# Designing a minibinder against a SurA N-terminal domain-containing protein

The surface covered by this binder was mostly helical, lined with isoleucine, leucine and valine, and edged by polar loops and a short strand. It belonged to a SurA N-terminal domain-containing protein from Actinomycetes. All structures and effects described here came from a prediction model, and real binding may differ.

Target sequence: MKTPRLLAAAAGAALLLSGCGTANTAAVVEGHRITESGVIETVDQVNMLTTQPVDAGAVLSQLIIEPTVAEVLAERGVTVSDASARSAAASVGSPTPYLLDIIKLSLGIGQLTEDERIEAIERIKDLDISVSPRFGTFDPERGVITAETADWIADPAQ

Starting binder, 84 residues: GEESPKEALIRYLKEFIKRSKNPEDVELFEKIIEKIKKSEDPGGKYIPFLILLAHALFFRDIKEATEFLRSFLERYEERRRRKS

Here is the predicted structure of the unmutated complex.
């Protein structure tokens, strides 16, 4: 017994509900979700440490590239320890897991050889990345999230 | 044993010096290194700088990082003038 094409209308109704299922998603990288709440919490922790705030797009960009850099280093048996990341975050009472990942990324980048840096960049270009439109578009060549020019010229509240 | 965030940041700034062709930028980086060395902060305040500079080194975006560091110094000098 074949399902009739009227189930396509049911699939359309499911698409209308999918907005509720993605409300807390900042990005998906190779099927792994980065939560918006985690990004915002991490931005708050970083910005408590400085008078020169970073934005959510900057934090998200770091989280998008971190697993690839860690993977390249691990192929040579190199890891940035949890102890190193926690020591760097000592002034943050309860560092988020994302903050620890970003610190590991930042310390790990300095341990890459030039060939490893190039390899990591090439892998990042091939990642399956989906970024929530609220954050913008990820540019894999620069490792940044940019808002679309036309959207921010026009007042987005309109 | 392990390299502190402060030591990593200083090392990254030295990498910027190696890659810079502009003597004014080299002087800027050396001034920032000296401020970091004199700071008694154990490293927590350097996390935002560490994140930025590591990213710039990874993507070779040295120009953007240099502009950020100039802006940082300009704001620091303004605060010193107001608080003298």
């Amino acid at each position: 017994m074949k399902t009739p094409r009227l189930l396509a209308a049911a699939a359309g109704a499911a698409l209308l509900l999918s907005g509720c299922g993605t409300a807390n998603t900042a990005a998906v990288v190779e099927g792994h979700r980065i939560t918006e709440s985690g990004v915002i919490e991490t931005v708050d922790q970083v910005n408590m440490l400085t008078t020169q705030p970073v934005d959510a797009g900057a934090v998200l960009s770091q989280l998008i590239i971190e697993p690839t850099v860690a993977e390249v280093l691990a192929e040579r048996g190199v890891t940035v320890s949890d102890a190193s990341a926690r020591s760097a975050a000592a002034s943050v009472g309860s560092p988020t897991p994302y903050l620890l990942d970003i610190i590991k990324l930042s310390l790990g980048i300095g341990q890459l050889t030039e060939d490893e840096r190039i390899e990591a960049i090439e892998r990042i270009k091939d990642l399956d990345i989906s970024v929530s439109p609220r954050f913008g578009t990820f540019d894999p060549e620069r490792g940044v999230i940019t808002a679309e020019t036309a959207d921010w010229i026009a007042d987005p509240a309109q | 044993g392990e390299e502190s965030p402060k030591e990593a940041l200083i090392r990254y700034l030295k990498e910027f010096i190696k890659r810079s062709k502009n003597p004014e930028d080299v002087e800027l980086f050396e001034k920032i290194i000296e401020k970091i060395k004199k700071s008694e902060d154990p490293g927590g305040k350097y996390i935002p700088f560490l994140i930025l500079l590591a990213h710039a080194l990874f993507f070779r975006d040295i120009k953007e990082a240099t502009e950020f560091l100039r802006s940082f110094l300009e704001r620091y000098e303004e605060r010193r003038r107001r608080k003298s």

The binder's third helix lay along this surface, with its first and fourth helices touching either side. A script chose the swaps, and each design was compared with the parent sequence, meaning the best one so far. Every swap was in the binder.

1. Ala54→Ser with Arg60→Gly left computed binding about the same, and neither was kept. In the third helix, Ser54 rested against target Ser106 and Ile109, as alanine had. In the following loop, glycine gave up Arg60's salt bridge to target Glu114, but also removed a positive charge from beside target Arg117. That attraction and repulsion may have roughly cancelled, though the paired swaps left this uncertain.

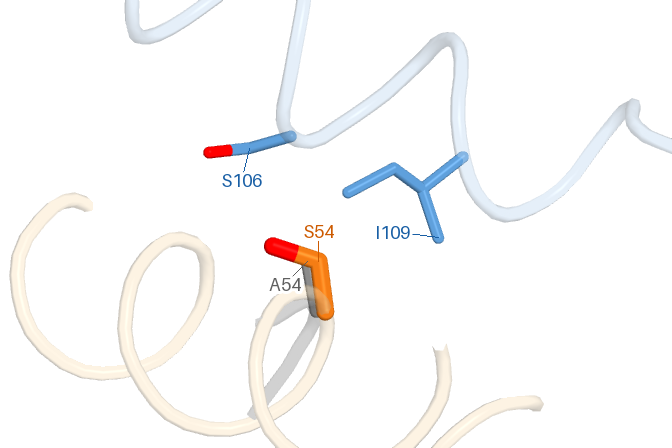
Ala54→Ser beside target Ser106 and Ile109, with the old side chain in gray, the new one in orange and target residues in blue. Dashes in these pictures mark polar contacts in a single prediction; some don't hold up in repeat predictions, and the text doesn't count them.

2. Ala54→Thr was predicted to bind far worse. Threonine kept the contacts with target Ser106 and Ile109 and even added a hydrogen bond to Ser106. However, binder Pro48 lost touch with target Leu49, and binder Leu50 with target Leu107. The branched side chain probably needed more room than alanine or serine and nudged the helix out of place.

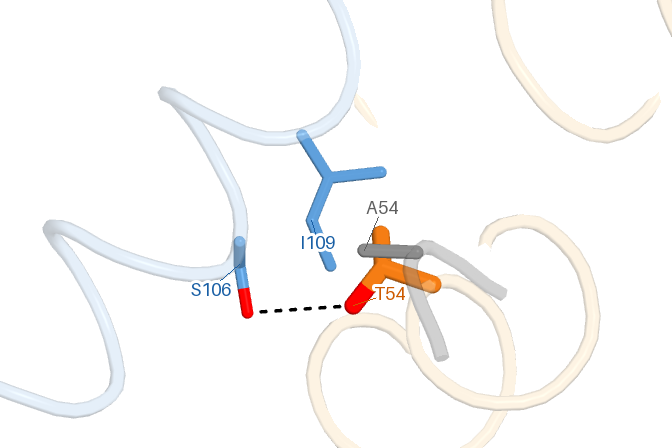
Ala54→Thr next to target Ser106 and Ile109.

3. With Phe58→Pro and Phe59→Tyr, at the end of the third helix, computed binding went down sharply. The model could no longer place the binder reliably. Phe58 had sat among target Ile65, Val69, Ile109, Leu112, Arg117, Ala120, Ile121 and Ile124, while Phe59 had touched Ile65 and the stretch from Glu141 to Gly143. Proline could hardly fill that largely hydrophobic pocket and tends to disrupt helices, but this design did not separate the swaps.

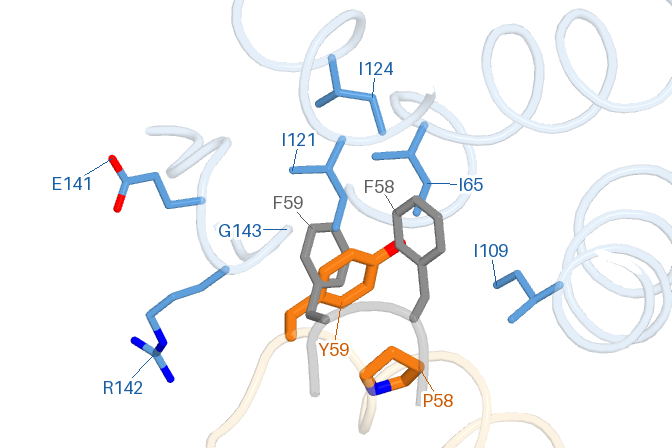
Phe58→Pro and Phe59→Tyr laid onto the earlier design's pose, with target residues including Ile65, Ile121 and Arg142.

4. Phe58→Ser together with Phe68→Trp was expected to reduce affinity greatly, and the binder's position was again uncertain. Small, polar serine would have left the pocket mostly empty. Phe68, in the fourth helix, had leaned on target Gln52, and the effect of a larger ring there could not be judged separately.

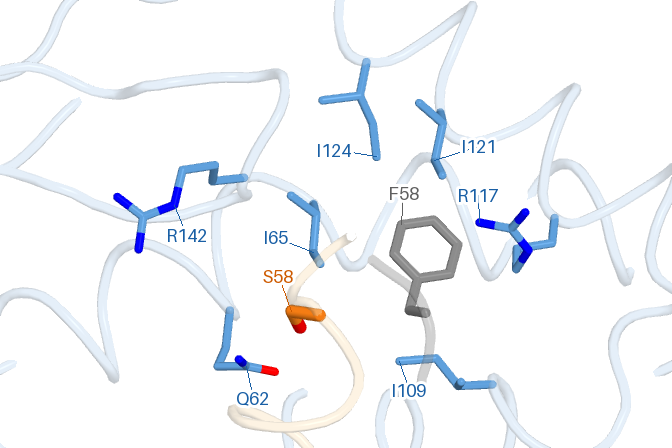
Phe58→Ser laid onto the earlier design's pose, near target Ile65, Ile109, Ile121 and Ile124.

5. Phe58→Glu, on its own, was predicted to impair binding severely. No dependable arrangement of the complex emerged. Burying a carboxylate among isoleucines costs it the water that normally surrounds it, and nearby target Arg117 apparently could not make up for that or for the missing ring.

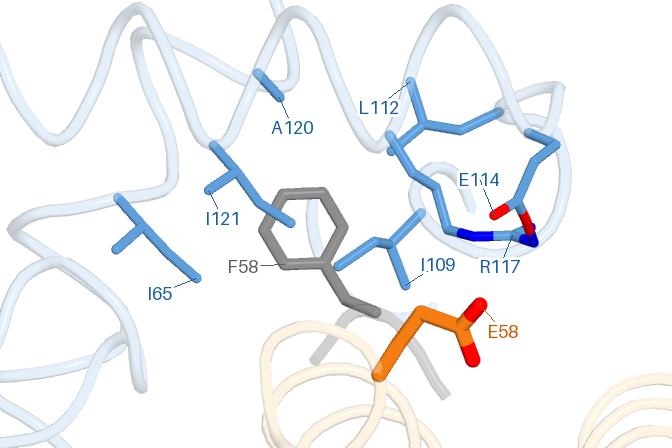
Phe58→Glu among target Ile65, Ile109, Arg117 and Ile121.

6. Computed binding went down steeply with Tyr12→Ser. From the first helix, tyrosine had lain against target Gly110 and hydrogen-bonded to the backbone of Ser106, Leu107 and Gly110. Serine made no lasting contact. It also has a hydroxyl, but was presumably too short to carry it to those backbone atoms.

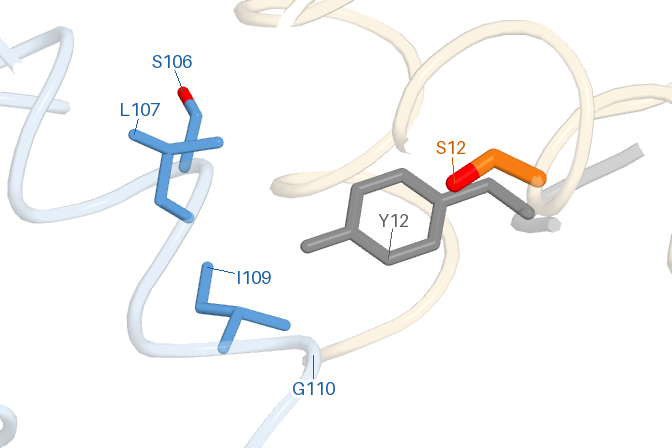
Tyr12→Ser opposite target Ser106, Leu107 and Gly110.

7. Glu2→Ile made little difference to predicted affinity and was not carried forward. In the binder's opening loop, glutamate had hydrogen-bonded to target Ser84, whereas isoleucine settled against target Val80, Leu107 and Gln111. This flexible end seemed able to trade a polar contact for mostly nonpolar ones of similar value.

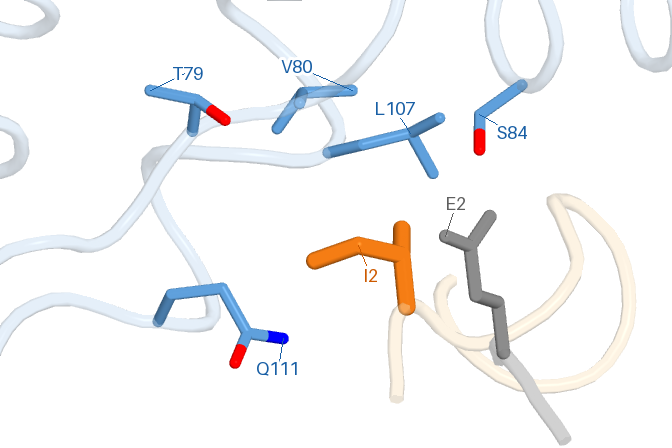
Glu2→Ile with the old binder laid onto the new pose, showing target Val80, Ser84, Leu107 and Gln111.

8. The Phe58→Thr design was predicted to bind much worse, and the model found no convincing way to seat it. Threonine is uncharged, so buried charge could not be the whole explanation at this position. Like proline, serine and glutamate, it lacked the broad hydrophobic ring that the pocket appeared to need.

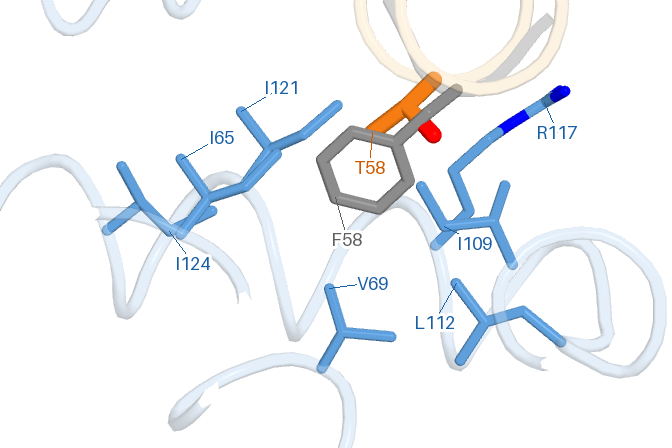
Phe58→Thr surrounded by target Ile65, Val69, Ile109, Leu112 and Ile124.

9. Ala54→Met plus Leu57→Gln was expected to reduce affinity by a large margin. Methionine reached target Leu105 as well as Ser106 and Ile109, while position 57 only grazed target Arg117 before and after. The binder's Pro48 and Leu50 lost the same contacts as with Thr54. That suggested crowding at position 54 again, although Gln57 may have contributed.

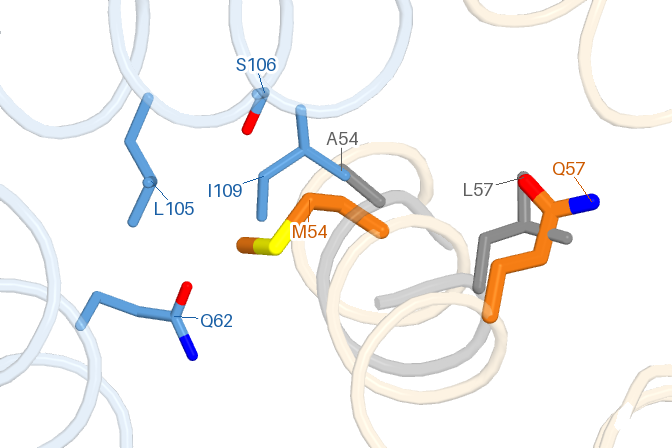
Ala54→Met and Leu57→Gln, with target Gln62, Leu105, Ser106 and Ile109.

10. Arg11→His with Lys45→Phe was predicted to improve binding, and this design became the parent sequence. In the first helix, histidine lay against target Gly110, whose backbone had hydrogen-bonded to the arginine. In the third helix, Phe45 only brushed target Leu49, as lysine had. Binder Glu2 also gained a hydrogen bond to the backbone of target Ser81. These modest shifts did not clearly explain the gain or show which swap caused it.

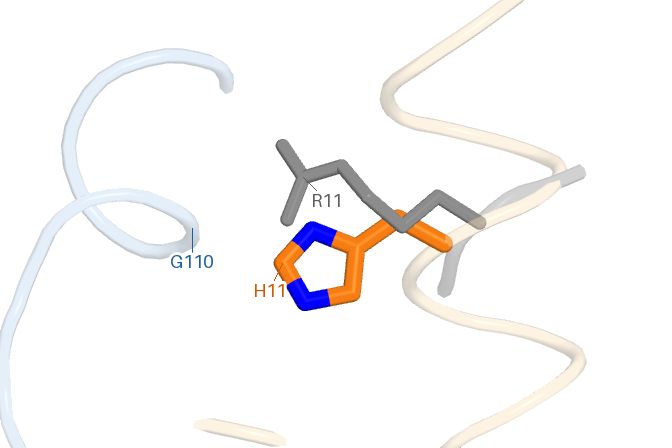
Arg11→His beside target Gly110.

11. Predicted affinity held about level with Phe59→Tyr, so the parent sequence stayed. The ring remained against target Glu141, Arg142 and Gly143, exchanged Ile65 for Ile121, and gained a hydrogen bond to the backbone of Pro140. This partly polar rim seemed to accept either aromatic residue, which pointed to proline as the likelier cause of the loss in design 3.

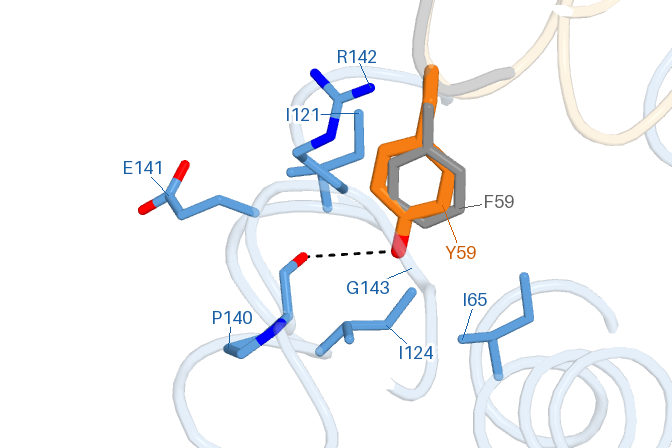
Phe59→Tyr near target Ile65, Ile121 and Pro140 through Gly143.

12. Computed binding went up with Leu69→Ala, which joined His11 and Phe45 in the parent sequence. Neither side chain at this fourth-helix position was in regular contact with the target. Elsewhere, binder Leu52 gained target Val54, while binder Ala54 lost target Ile109 and binder Phe68 lost target Gln52. The smaller residue may have let the binder's helices settle differently, an indirect effect that the contacts alone could not establish.

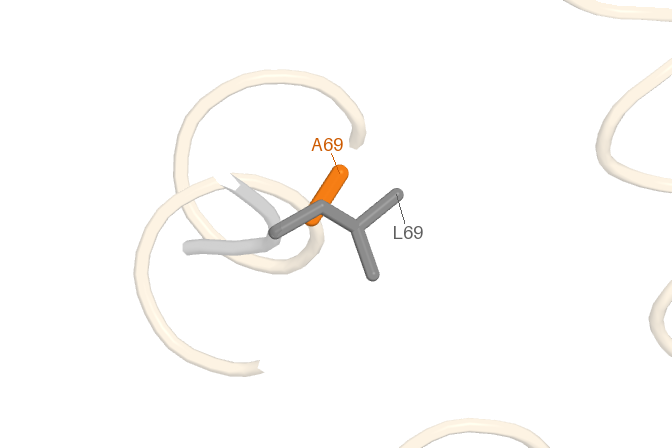
Leu69→Ala, with no target residue close enough to be drawn.

13. Arg75→Tyr was predicted to bind about as well as the parent sequence and was set aside. From the fourth helix, arginine had touched target Thr51, and tyrosine spread across Thr51, Gln52 and Pro53. Covering more of this polar loop apparently added little.

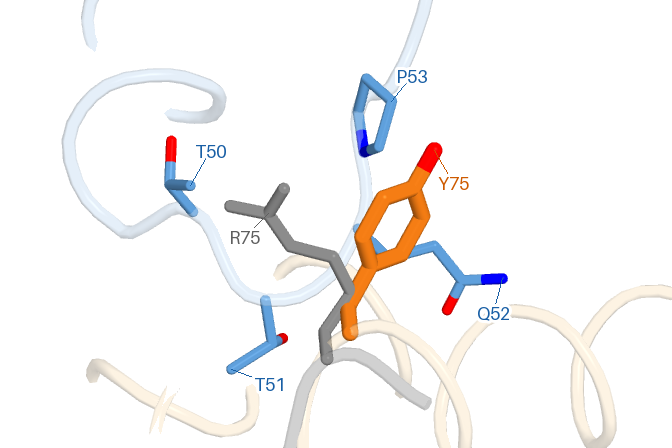
Arg75→Tyr along the target loop from Thr50 to Pro53.

14. Tyr12→Ser, now made alongside His11, Phe45 and Ala69, was predicted to impair binding heavily. Serine lost the hydrogen bonds to the backbone of target Ser106 and Gly110 and only skimmed Gly110. Binder His11 also came away from Gly110, and binder Glu2 lost its bond to the backbone of target Ser81. The tyrosine seemed to help hold this whole end of the binder in place.

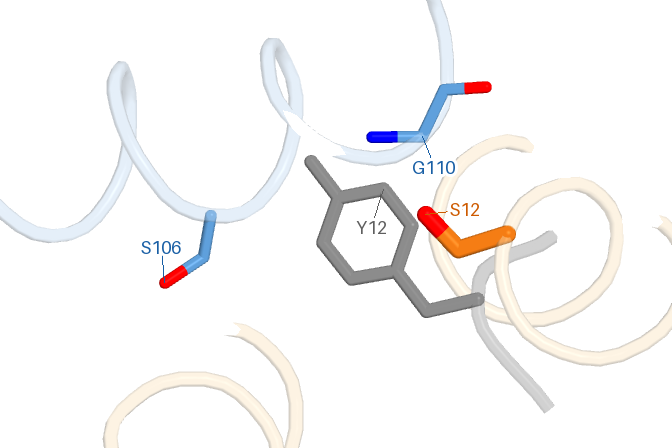
Tyr12→Ser with the old binder laid onto the new pose, facing target Ser106 and Gly110.

15. Ala8→Leu combined with His55→Tyr was expected to reduce affinity, and neither was kept. In the first helix, leucine pressed on target Leu107, which alanine had scarcely reached. In the third, tyrosine kept histidine's contacts with target Gln62 and Gly143, including the hydrogen bond to the Gly143 backbone, and added Ser61, Ile65 and Leu105. Yet binder Glu2 lost its bonds to target Ser81, and binder His11 left Gly110. Either larger side chain might have displaced the first helix.

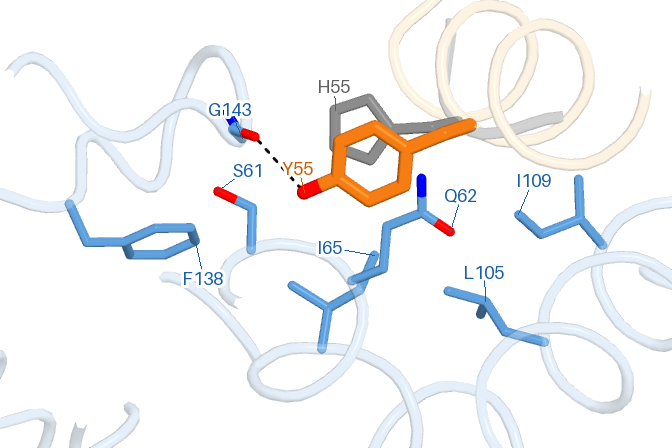
His55→Tyr among target Ser61, Gln62, Ile65, Leu105 and Gly143.

The best overall was design 12, carrying Arg11→His, Lys45→Phe and Leu69→Ala. It was predicted to bind far better than the starting binder, with a confidently modelled interface.

Final sequence: GEESPKEALIHYLKEFIKRSKNPEDVELFEKIIEKIKKSEDPGGFYIPFLILLAHALFFRDIKEATEFARSFLERYEERRRRKS

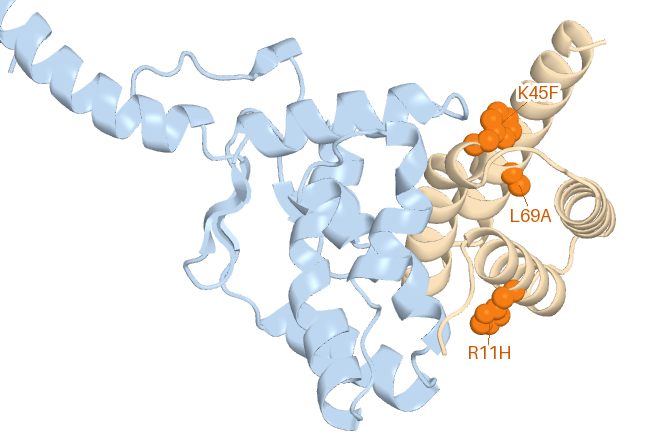
The whole final complex, with the target in pale blue, the binder in pale orange and side chains that differ from the start as orange spheres.

For this target, the predictions favored two anchors on the binder. One was Phe58, a large hydrophobic ring in the pocket around target Ile65, Ile109, Ile121 and Ile124. The other was Tyr12, long enough to hydrogen-bond to the target backbone at Ser106 and Gly110. Position 54, facing target Ser106, did best when small, as alanine or probably serine.

Around these, binder Ile47, Pro48, Leu50 and Ile51 supplied hydrophobic contacts that were never tested by a swap, and His55 bonded to the backbone of target Gly143. Position 59 accepted phenylalanine or tyrosine, and positions 2 and 75 each tolerated a very different side chain. The model also preferred His11 and Phe45 as a pair, and alanine at position 69, away from the interface.

The predictions argued against small or charged residues at 58, a short side chain at 12, branching or bulk at 54, and enlarging 8 and 55 together. An added contact was not enough by itself, and it tended to accompany worse computed binding when neighboring contacts were lost.